# Editing a nanobody against a TPR repeat protein

The starting design is a 119-residue nanobody (VHH) modelled on a TPR repeat protein from the Terrabacteria group, whose sequence here may cover only one domain. Every structure and outcome below is predicted, with no input from binding measurements. Residues are numbered sequentially along each chain, not by an antibody scheme.

Target: MSELAKKENQIQLPYTIAYSDEVKTLSKALEADPNNPELWMKKGLAYKKQMCFREAIEAYSMGLTYDPFNMLLYRHRGHAYVNISRYAEAAADFEMGLRIDPENWDCWYHLGLAYHLMKDFKRAKKVYEGCRKVSYDGDSIIAVTDWYWITCMRMNDPEAAQKMIDLVDPAIETTDYSGGYKDRVMVYKGLDTPEHVLEVAATKDDHMFATYAYGIAVYYETHNEIDKAMNIYHKIVERDELWAGFAEHAAYERLYHWDNK

Starting binder: QVQLVESGGGLVQAGGTLKLSCAASGSISGFPLMAWYRQAPGKQRELVASINFRGRIKYADSVKGRFTISKDNAENTLYLRMNSLKPEDTAVYYCKASELGWFGLVAYWGQGTQVTVSS

Backbone model:
């Protein structure tokens, strides 16, 4: 069992978590209207807020019983599968989402992430190329550029990595949704230093620290600063406020499941 | 969608005390992380204190021993008690509620409340 899965199980046992008022209200609504896929989706999202990912997956699965071509239900269940390190199951759900709506950015992006976390960088790269074709705003562009760069560097394809970041204007407008990703991409482009971005990361909560720092660790690793990279990966996994985030998963997989990295 | 409204800021002498409140328009018991941040003019927004869904608390080194974060799930309110205030604590203080999202970060922010500490 992965360290993340152990922590997730500890949250449910023996430290039984009380479900939120939102979950209780939705459970009551579902007693009166059990065939309503929208209510099942809302209940799954309410479970996810509490990091009750297994309960969320069950709720989304119930919604799919009543609306089996609902792209959002596949997308939400896929995301929850990522949160509990079930990357193959996540990829299957995101692929179904893309069969239903091939223009859905979220399914493309998270499918790329699922393959990346499985160390299937060839599939991840192809998926991120597809994601880039449906990326129209600054937040979407910068996020996919970041993970594409990382994927290419991990598979020793620096020419593809450079080509993608060359397409990004440094003046690109982004919002807080992509906080950290723009900072990371500026380091990849040589327009900021890894040390400066780590200094910024140190002012943030554990989840934002992980997001900022993961790309810098990859930058160090792919520039022969292996000891610095490993130090950062350990710092990310030691910070456990929101253990199920994407940077946290990536650092954990790198340290414990991928080869001598 | 949750709306967050901060209150309790103001002007205070060095060494003084303030208590900030962040009222949520909905349940806060479901959020895996809540936090106070602050931003001084010309500086990055920085973490002051955080509390997770299990009650684990973290503080910025600059406020350890002086500030206390707490939450009241029944009142859907996050608090920050600030003791021994210094002029360096002058900033706009923001309430944050966080959950996991598609970029690895989804956050809801309040509008902020000004804290000014005079020497």
């Amino acid at each position: 069992m992965s360290e993340l899965a152990k922590k997730e199980n500890q949250i449910q046992l023996p430290y039984t978590i009380a479900y939120s008022d939102e979950v209780k209200t939705l459970s009551k609504a579902l007693e009166a209207d059990p065939n309503n896929p929208e209510l099942w989706m809302k209940k799954g999202l309410a479970y996810k807020k509490q990091m009750c990912f297994r309960e969320a997956i069950e709720a989304y699965s119930m919604g799919l019983t009543y609306d089996p071509f609902n792209m959002l239900l596949y997308r939400h269940r896929g995301h929850a599968y990522v949160n509990i390190s079930r990357y193959a199951e996540a990829a299957a759900d995101f692929e179904m989402g893309l069969r239903i709506d091939p223009e859905n950015w979220d399914c493309w992006y998270h499918l790329g992430l699922a393959y990346h976390l499985m160390k299937d960088f060839k599939r991840a790269k192809k998926v991120y190329e597809g994601c880039r074709k449906v990326s129209y705003d600054g937040d979407s562009i910068i996020a996919v550029t970041d993970w594409y760069w990382i994927t290419c560097m991990r598979m020793n394809d620096p020419e593809a990595a450079q080509k993608m970041i060359d397409l990004v204007d440094p003046a690109i407008e982004t919002t807080d949704y992509s906080g950290g990703y723009k900072d990371r991409v500026m380091v990849y482009k040589g327009l900021d230093t890894p040390e400066h971005v780590l200094e910024v990361a140190a002012t943030k909560d554990d989840h934002m620290f992980a997001t900022y720092a993961y790309g810098i660790a990859v930058y160090y690793e792919t520039h022969n600063e292996i000891d610095k990279a490993m130090n950062i990966y350990h710092k990310i996994v030691e910070r456990d406020e929101l253990w199920a985030g994407f940077a946290e998963h990536a650092a954990y997989e790198r340290l414990y499941h991928w080869d001598n990295k | 969608q949750v709306q967050l409204v901060e209150s309790g800021g103001g002007l205070v002498q060095a060494g003084g005390t303030l208590k900030l409140s962040c009222a949520a328009s909905g349940s806060i018991s479901g959020f895996p992380l809540m936090a106070w941040y602050r931003q001084a003019p010309g500086k990055q927004r920085e973490l002051v204190a955080s509390i997770n869904f299990r009650g684990r608390i973290k503080y910025a080194d600059s406020v350890k021993g002086r500030f206390t974060i707490s939450k009241d799930n029944a009142e859907n309110t996050l608090y920050l008690r600030m003791n021994s205030l210094k002029p360096e604590d002058t900033a706009v203080y923001y309430c944050k509620a966080s959950e996991l999202g598609w970029f690895g970060l989804v956050a809801y922010w309040g509008q902020g409340t000004q804290v000014t500490v005079s020497s």

The binder sits on the target through its framework and all three CDR loops. Framework Y37 hydrogen-bonds to target D205, and binder L47 pairs its backbone with target T203. In CDR1, P32 rests on target M51 and L242, and L33 on target D205, E241 and L242. CDR2 residues R56 and K58 form salt bridges with target D240 and D206. In CDR3, K96 pairs with target D205, while L100, W102, F103 and L105 supply nonpolar packing.

Each trial edits the incumbent, the best design so far, and is compared with it.

## Trial 1: S50->Y and S98->N

Carrying S50->Y and S98->N, the binder is predicted to fall far short of the incumbent. Binder S50 hydrogen-bonds to target E241, and S98 in CDR3 grazes target L242. With the larger side chains, no reliable pose emerges. Crowding is plausible, but cannot be pinned on either edit. The starting design stays.

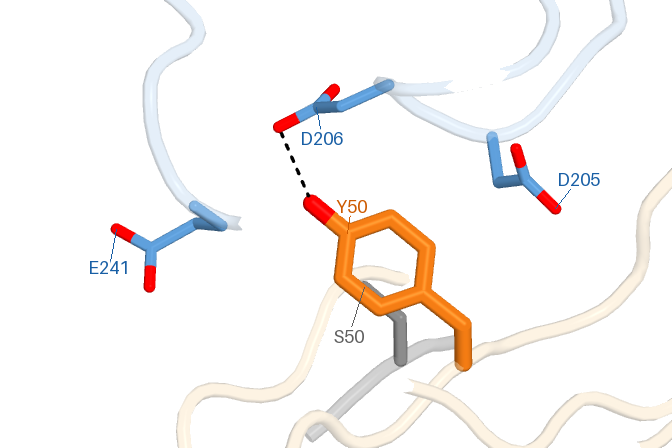
S50->Y near target D205, D206 and E241, with the old side chain gray, the new one orange and target residues blue. Throughout, dashed lines are the polar contacts of just the one model drawn; the text follows the consensus of the predictions, so the two can differ.

## Trial 2: P32->K and F103->T

After P32->K and F103->T, the modelled binder holds the target about as tightly as the incumbent does. K32 keeps proline's contact with target M51, loses L242 and hydrogen-bonds to the backbone of K49. The small T103 gives up phenylalanine's broad packing, including target W105, Y177 and Y181, and rests on H79. The pose shifts, and new contacts, such as a salt bridge from binder R56 to target E241, may offset the losses. Neither edit is kept.

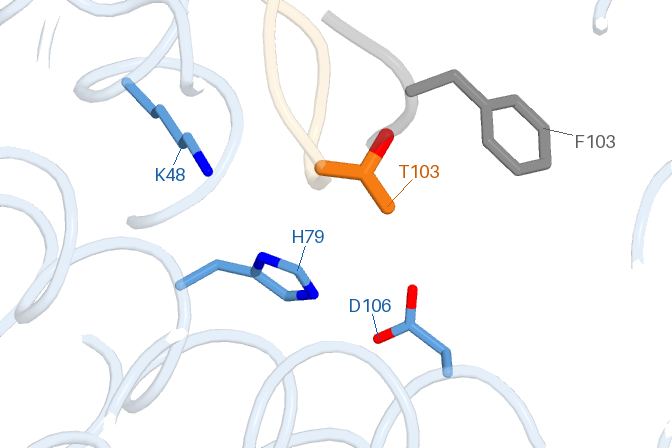
F103->T with target K48, H79 and D106, the old binder laid onto the new pose.

## Trial 3: R56->K and A107->D

The pair R56->K and A107->D outperforms the incumbent in predicted binding. K56 loses arginine's salt bridge to target D240 and finds no stable partner, while D107 in CDR3 only brushes target M208. These contacts do not explain the gain. Changes elsewhere may contribute: binder F53 reaches target L242, and the W102 backbone hydrogen-bonds to target H79. Both edits pass into the new incumbent.

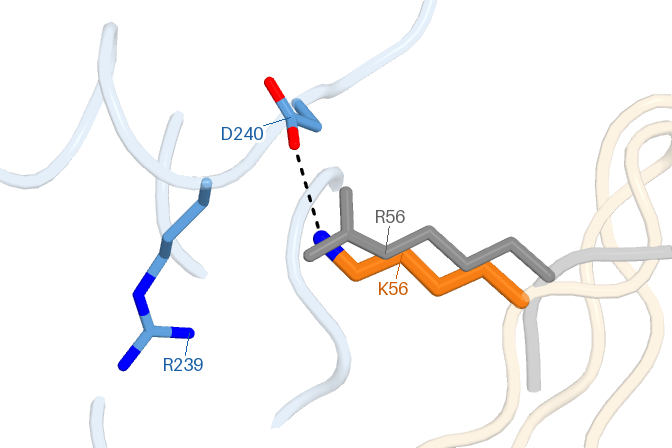
R56->K beside target R239 and D240.

## Trial 4: R54->Y and L100->E

With R54->Y and L100->E, the binder is expected to underperform the incumbent. Y54 in CDR2 reaches target P14, where arginine has no lasting contact. E100 leaves the target's F53 ring for K48. Replacing leucine with a carboxylate beside an aromatic surface probably costs nonpolar packing, though the tyrosine may share the blame. Both edits are dropped.

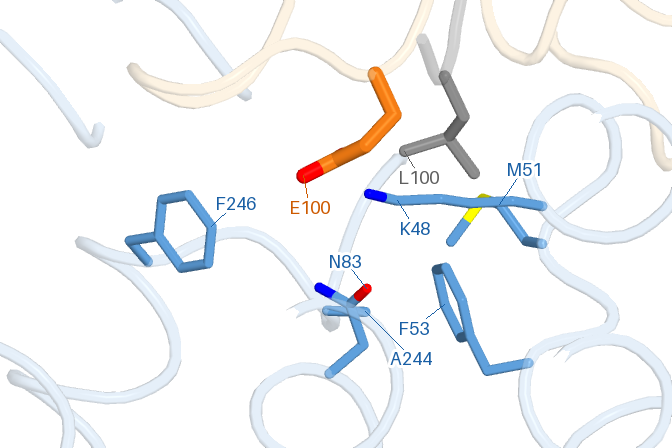
L100->E among target K48, M51, F53 and A244.

## Trial 5: G30->F and D107->L

After G30->F and D107->L, the computed grip is about as tight as the incumbent's. F30 in CDR1 lies against target Q50, and L107 against target M208, where the old residues hardly meet the target. Both positions seem to have room for a hydrophobic side chain, but the added packing brings no net gain. The incumbent stands.

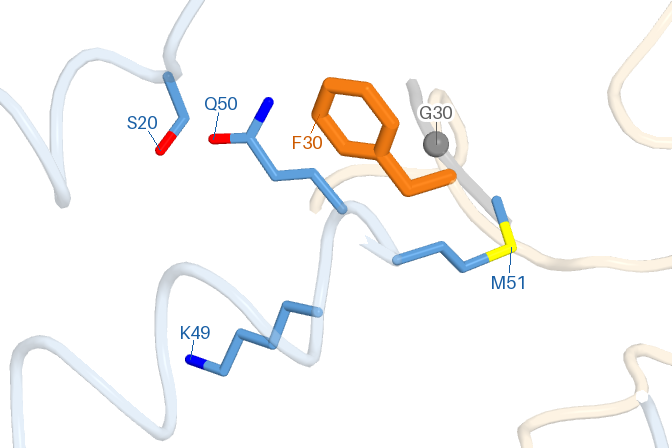
G30->F near target K49, Q50 and M51.

## Trial 6: D107->E

The single edit D107->E ranks below the incumbent in predicted binding. Glutamate keeps the charge, adds a methylene and only skims target Y177 and M208. The pose shifts, however, and binder W102 loses its packing on target H76 and its backbone hydrogen bond to H79. The cost is probably indirect, since leucine, also bulkier than aspartate, was tolerated alongside G30->F. D107 stays.

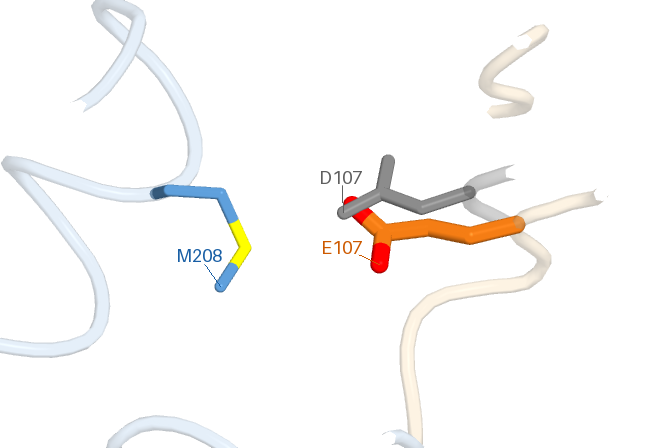
D107->E beside target M208.

## Trial 7: G101->E

Carrying G101->E, the binder is predicted to outperform the incumbent by a wide margin. The G101 backbone hydrogen-bonds to target K48, whereas E101 scarcely touches that lysine and forms no salt bridge. Neighbouring binder W102 takes over the backbone bond to K48 and packs against target H79. Replacing a flexible glycine may therefore settle CDR3 in a shape that seats the tryptophan better. This design becomes the incumbent.

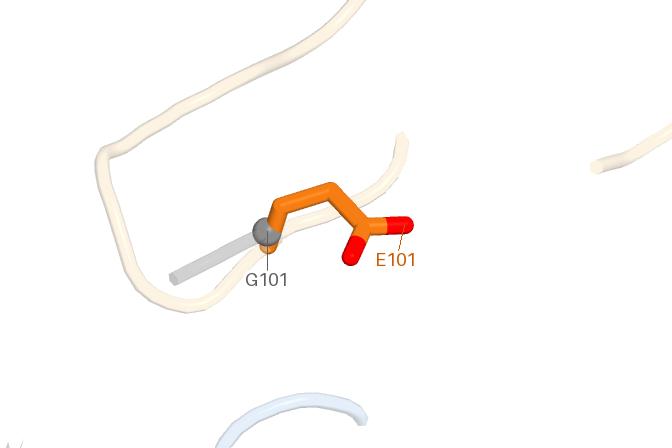
G101->E, with no target residue close enough to be drawn.

## Trial 8: L33->I and L105->H

After L33->I and L105->H, the binder is expected to hold the target far more loosely than the incumbent does. Binder L33 rests on target D205 and L105 on target H207, but the variant has no dependable pose. Isoleucine branches closer to the backbone and histidine introduces a polar ring, so either could spoil the fit. Both leucines are retained.

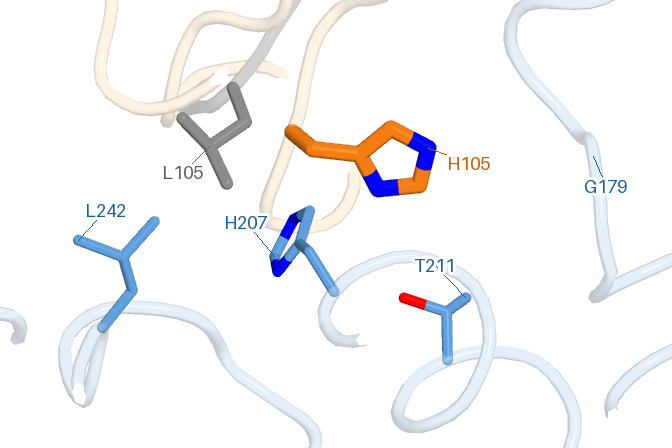
L105->H near target H207, T211 and L242.

## Trial 9: K56->N and K96->H

The pair K56->N and K96->H ranks far below the incumbent in computed binding. In the incumbent, binder K56 now forms a salt bridge with target E241, and K96 with target D205. N56 manages a neutral hydrogen bond to E241, while the shorter, mostly uncharged H96 only grazes D205 and M208. Losing positive charge against this acidic surface is the likely cause, though the edits cannot be separated. Both lysines stay.

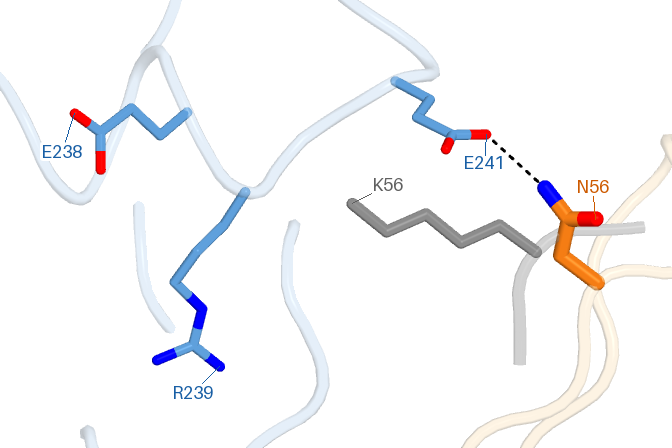
K56->N beside target E238, R239 and E241.

## Trial 10: G30->N

With G30->N, the binder roughly matches the incumbent in predicted binding. Like glycine, asparagine lightly touches target K49 and M51, and it adds only a glancing contact with Q50. Binder F53 meanwhile loses target I11. The position seems to accept a small polar side chain without making use of it, and the edit is set aside.

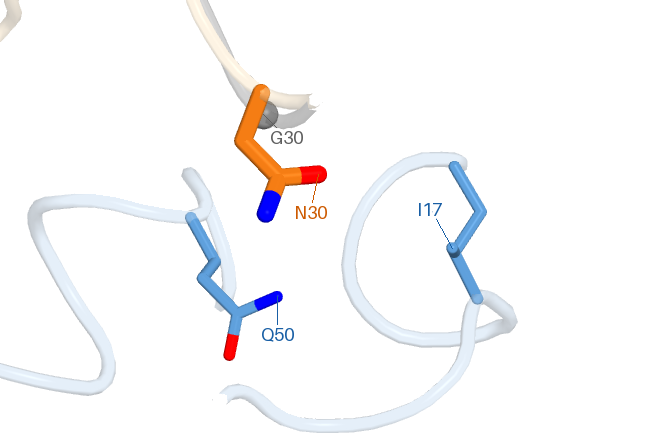
G30->N near target I17 and Q50.

## Trial 11: R54->F and L105->M

After R54->F and L105->M, the modelled hold is looser than the incumbent's. Binder R54 here packs on target Q10 and hydrogen-bonds to its backbone. Phenylalanine cannot form that bond and rests on I11 instead, while binder F53 loses target I11 and L242. M105 preserves the contact with target H207. The contacts point toward position 54, without clearing the methionine. Neither edit is kept.

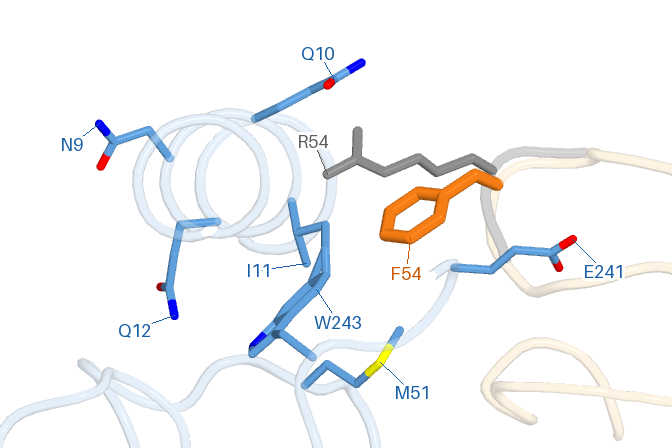
R54->F near target Q10, I11 and M51.

## Trial 12: F103->R

The edit F103->R stands about level with the incumbent in predicted binding. By now binder F103 only skims target H79, D106, H110, Y177 and F246. Arginine does much the same, also brushing K48, and forms no salt bridge with D106. Such light contact may be why a charged side chain can replace the ring. The incumbent is unchanged.

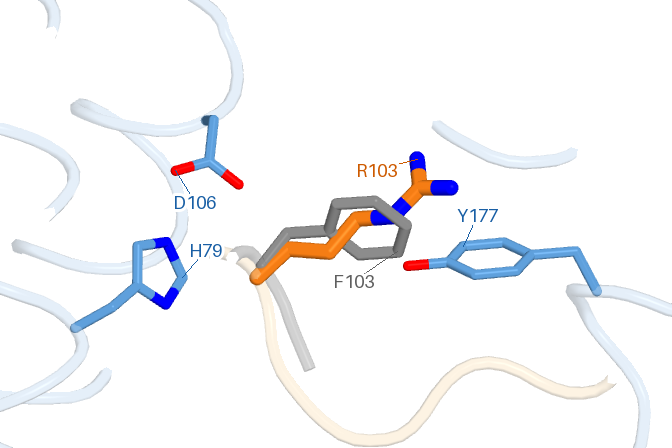
F103->R near target H79, D106 and Y177.

## Trial 13: G30->N and F103->R

Carrying G30->N and F103->R together, the binder is predicted to outperform the incumbent. N30 now packs against target Q50, while R103 remains in light contact with target H79, D106, Y177 and F246. Each edit was about neutral alone, so the gain belongs to the combination, and the contacts explain little of it. Both join the new incumbent.

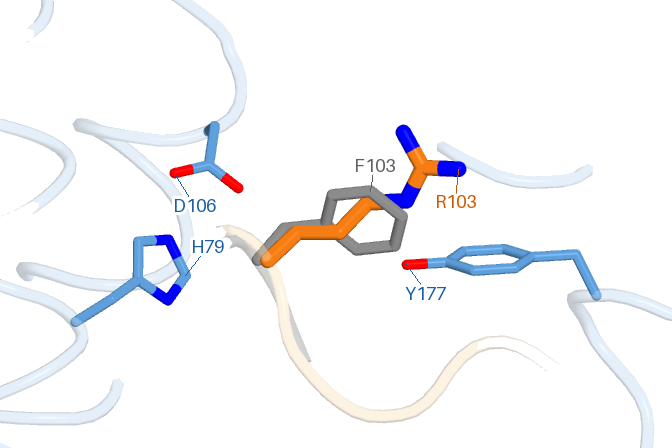
F103->R with target H79, D106 and Y177.

## Trial 14: L33->P and K56->N

After L33->P and K56->N, the binder is expected to hold on more loosely than the incumbent does. P33 loses the packing on target D205, and N56 the salt bridge to target E241. Binder N30 and P32 also come away from target Q50, M51 and L242, suggesting that a second consecutive proline distorts CDR1. Either edit may contribute, and both are discarded.

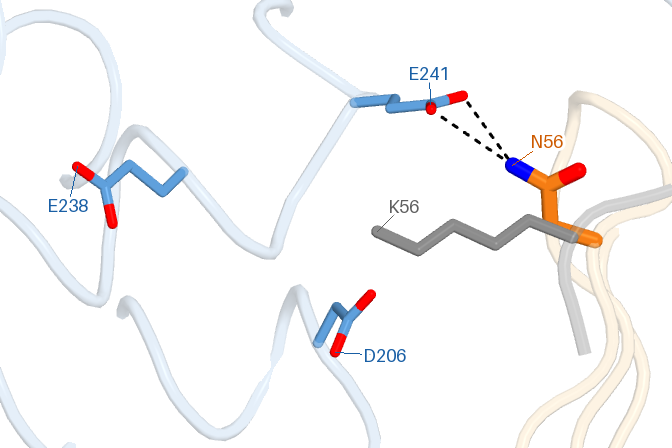
K56->N near target D206, E238 and E241.

## Trial 15: L33->Y

The single edit L33->Y ranks below the incumbent in computed binding. Tyrosine packs against target H207 and L242 but gives up leucine's contact with D205. Together with the isoleucine and proline variants, this suggests that leucine's particular shape suits the space beside D205. L33 stays.

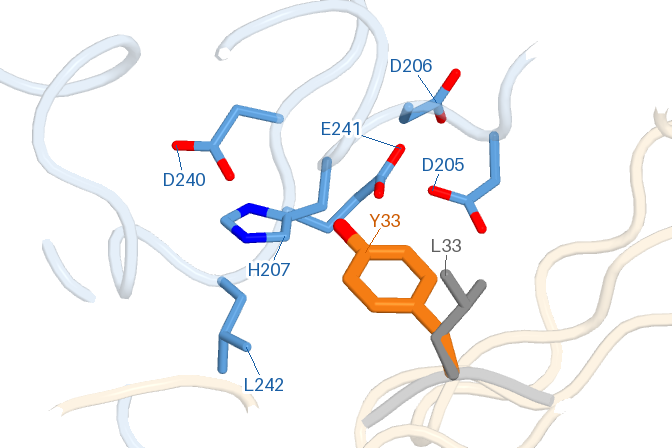
L33->Y among target D205, H207 and L242.

## Trial 16: L100->V and G104->D

With L100->V and G104->D, the binder is predicted to underperform the incumbent badly. The shorter V100 still meets target K48 and M51 but no longer reaches the target's F53, the ring that E100 also lost. D104 sets a carboxylate against target F246, where glycine only brushes K48. Lost packing and a charge beside a nonpolar ring could both be costly. The incumbent stands.

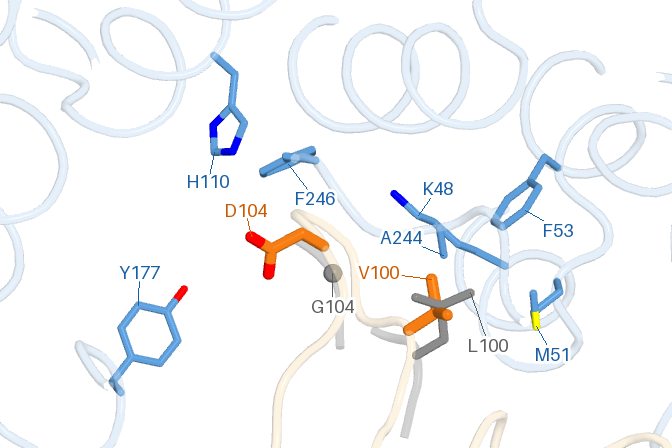
L100->V and G104->D among target K48, M51, F53 and F246.

## Trial 17: F53->L and G104->S

After F53->L and G104->S, the modelled grip is looser than the incumbent's. The binder's F53 spans target M51 and L242, whereas leucine reaches only M51. S104 grazes target Y177, and binder R103 gains a hydrogen bond to Y177 and packing on H79. These gains seem not to repay the loss of the ring or of glycine's backbone freedom. Neither edit is kept.

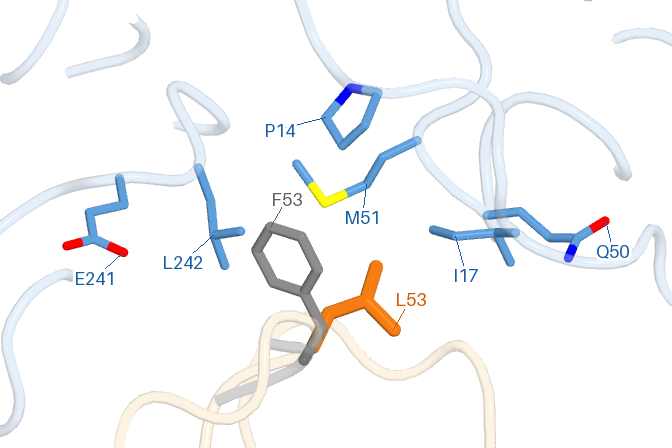
F53->L near target Q50, M51 and L242.

## The final design

The best design is that of trial 13, which carries G30->N, R56->K, G101->E, F103->R and A107->D. Its interface is modelled with confidence, and it is predicted to bind far better than the starting design.

Final binder: QVQLVESGGGLVQAGGTLKLSCAASGSISNFPLMAWYRQAPGKQRELVASINFRGKIKYADSVKGRFTISKDNAENTLYLRMNSLKPEDTAVYYCKASELEWRGLVDYWGQGTQVTVSS

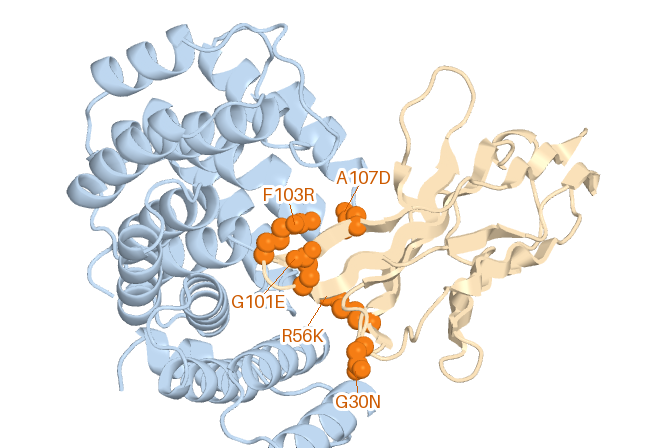
The whole final complex, with the target pale blue, the binder pale orange and side chains that differ from the start as orange spheres.

## What this target wants from a binder

The predictions favor positive charge against the target's acidic residues: binder K96 at D205, K58 at D206 and K56 at E241. Around target D205, they favor leucine at binder position 33, and the unedited Y37 and L47 supply hydrogen bonds and packing.

On the nonpolar surface, they favor side chains with enough reach: binder F53, beside P32, across target M51 and L242, binder L100 extending to target F53, and binder L105 on target H207. Binder W102, never edited, lies against target R75, H76, H79 and D106. Glutamate next to it at position 101 gives the largest predicted gain, apparently through loop shape. Binder positions 30 and 103 are more tolerant, with asparagine and arginine favored as a pair.

The predictions argue against tyrosine at binder position 33 and glutamate at 107, each tested alone. Paired edits also caution against replacing the lysines at 56 and 96, shortening or charging L100, shrinking binder F53, enlarging S50 or S98, placing aromatics at 54, and replacing G104 or L105, though none of these effects is isolated.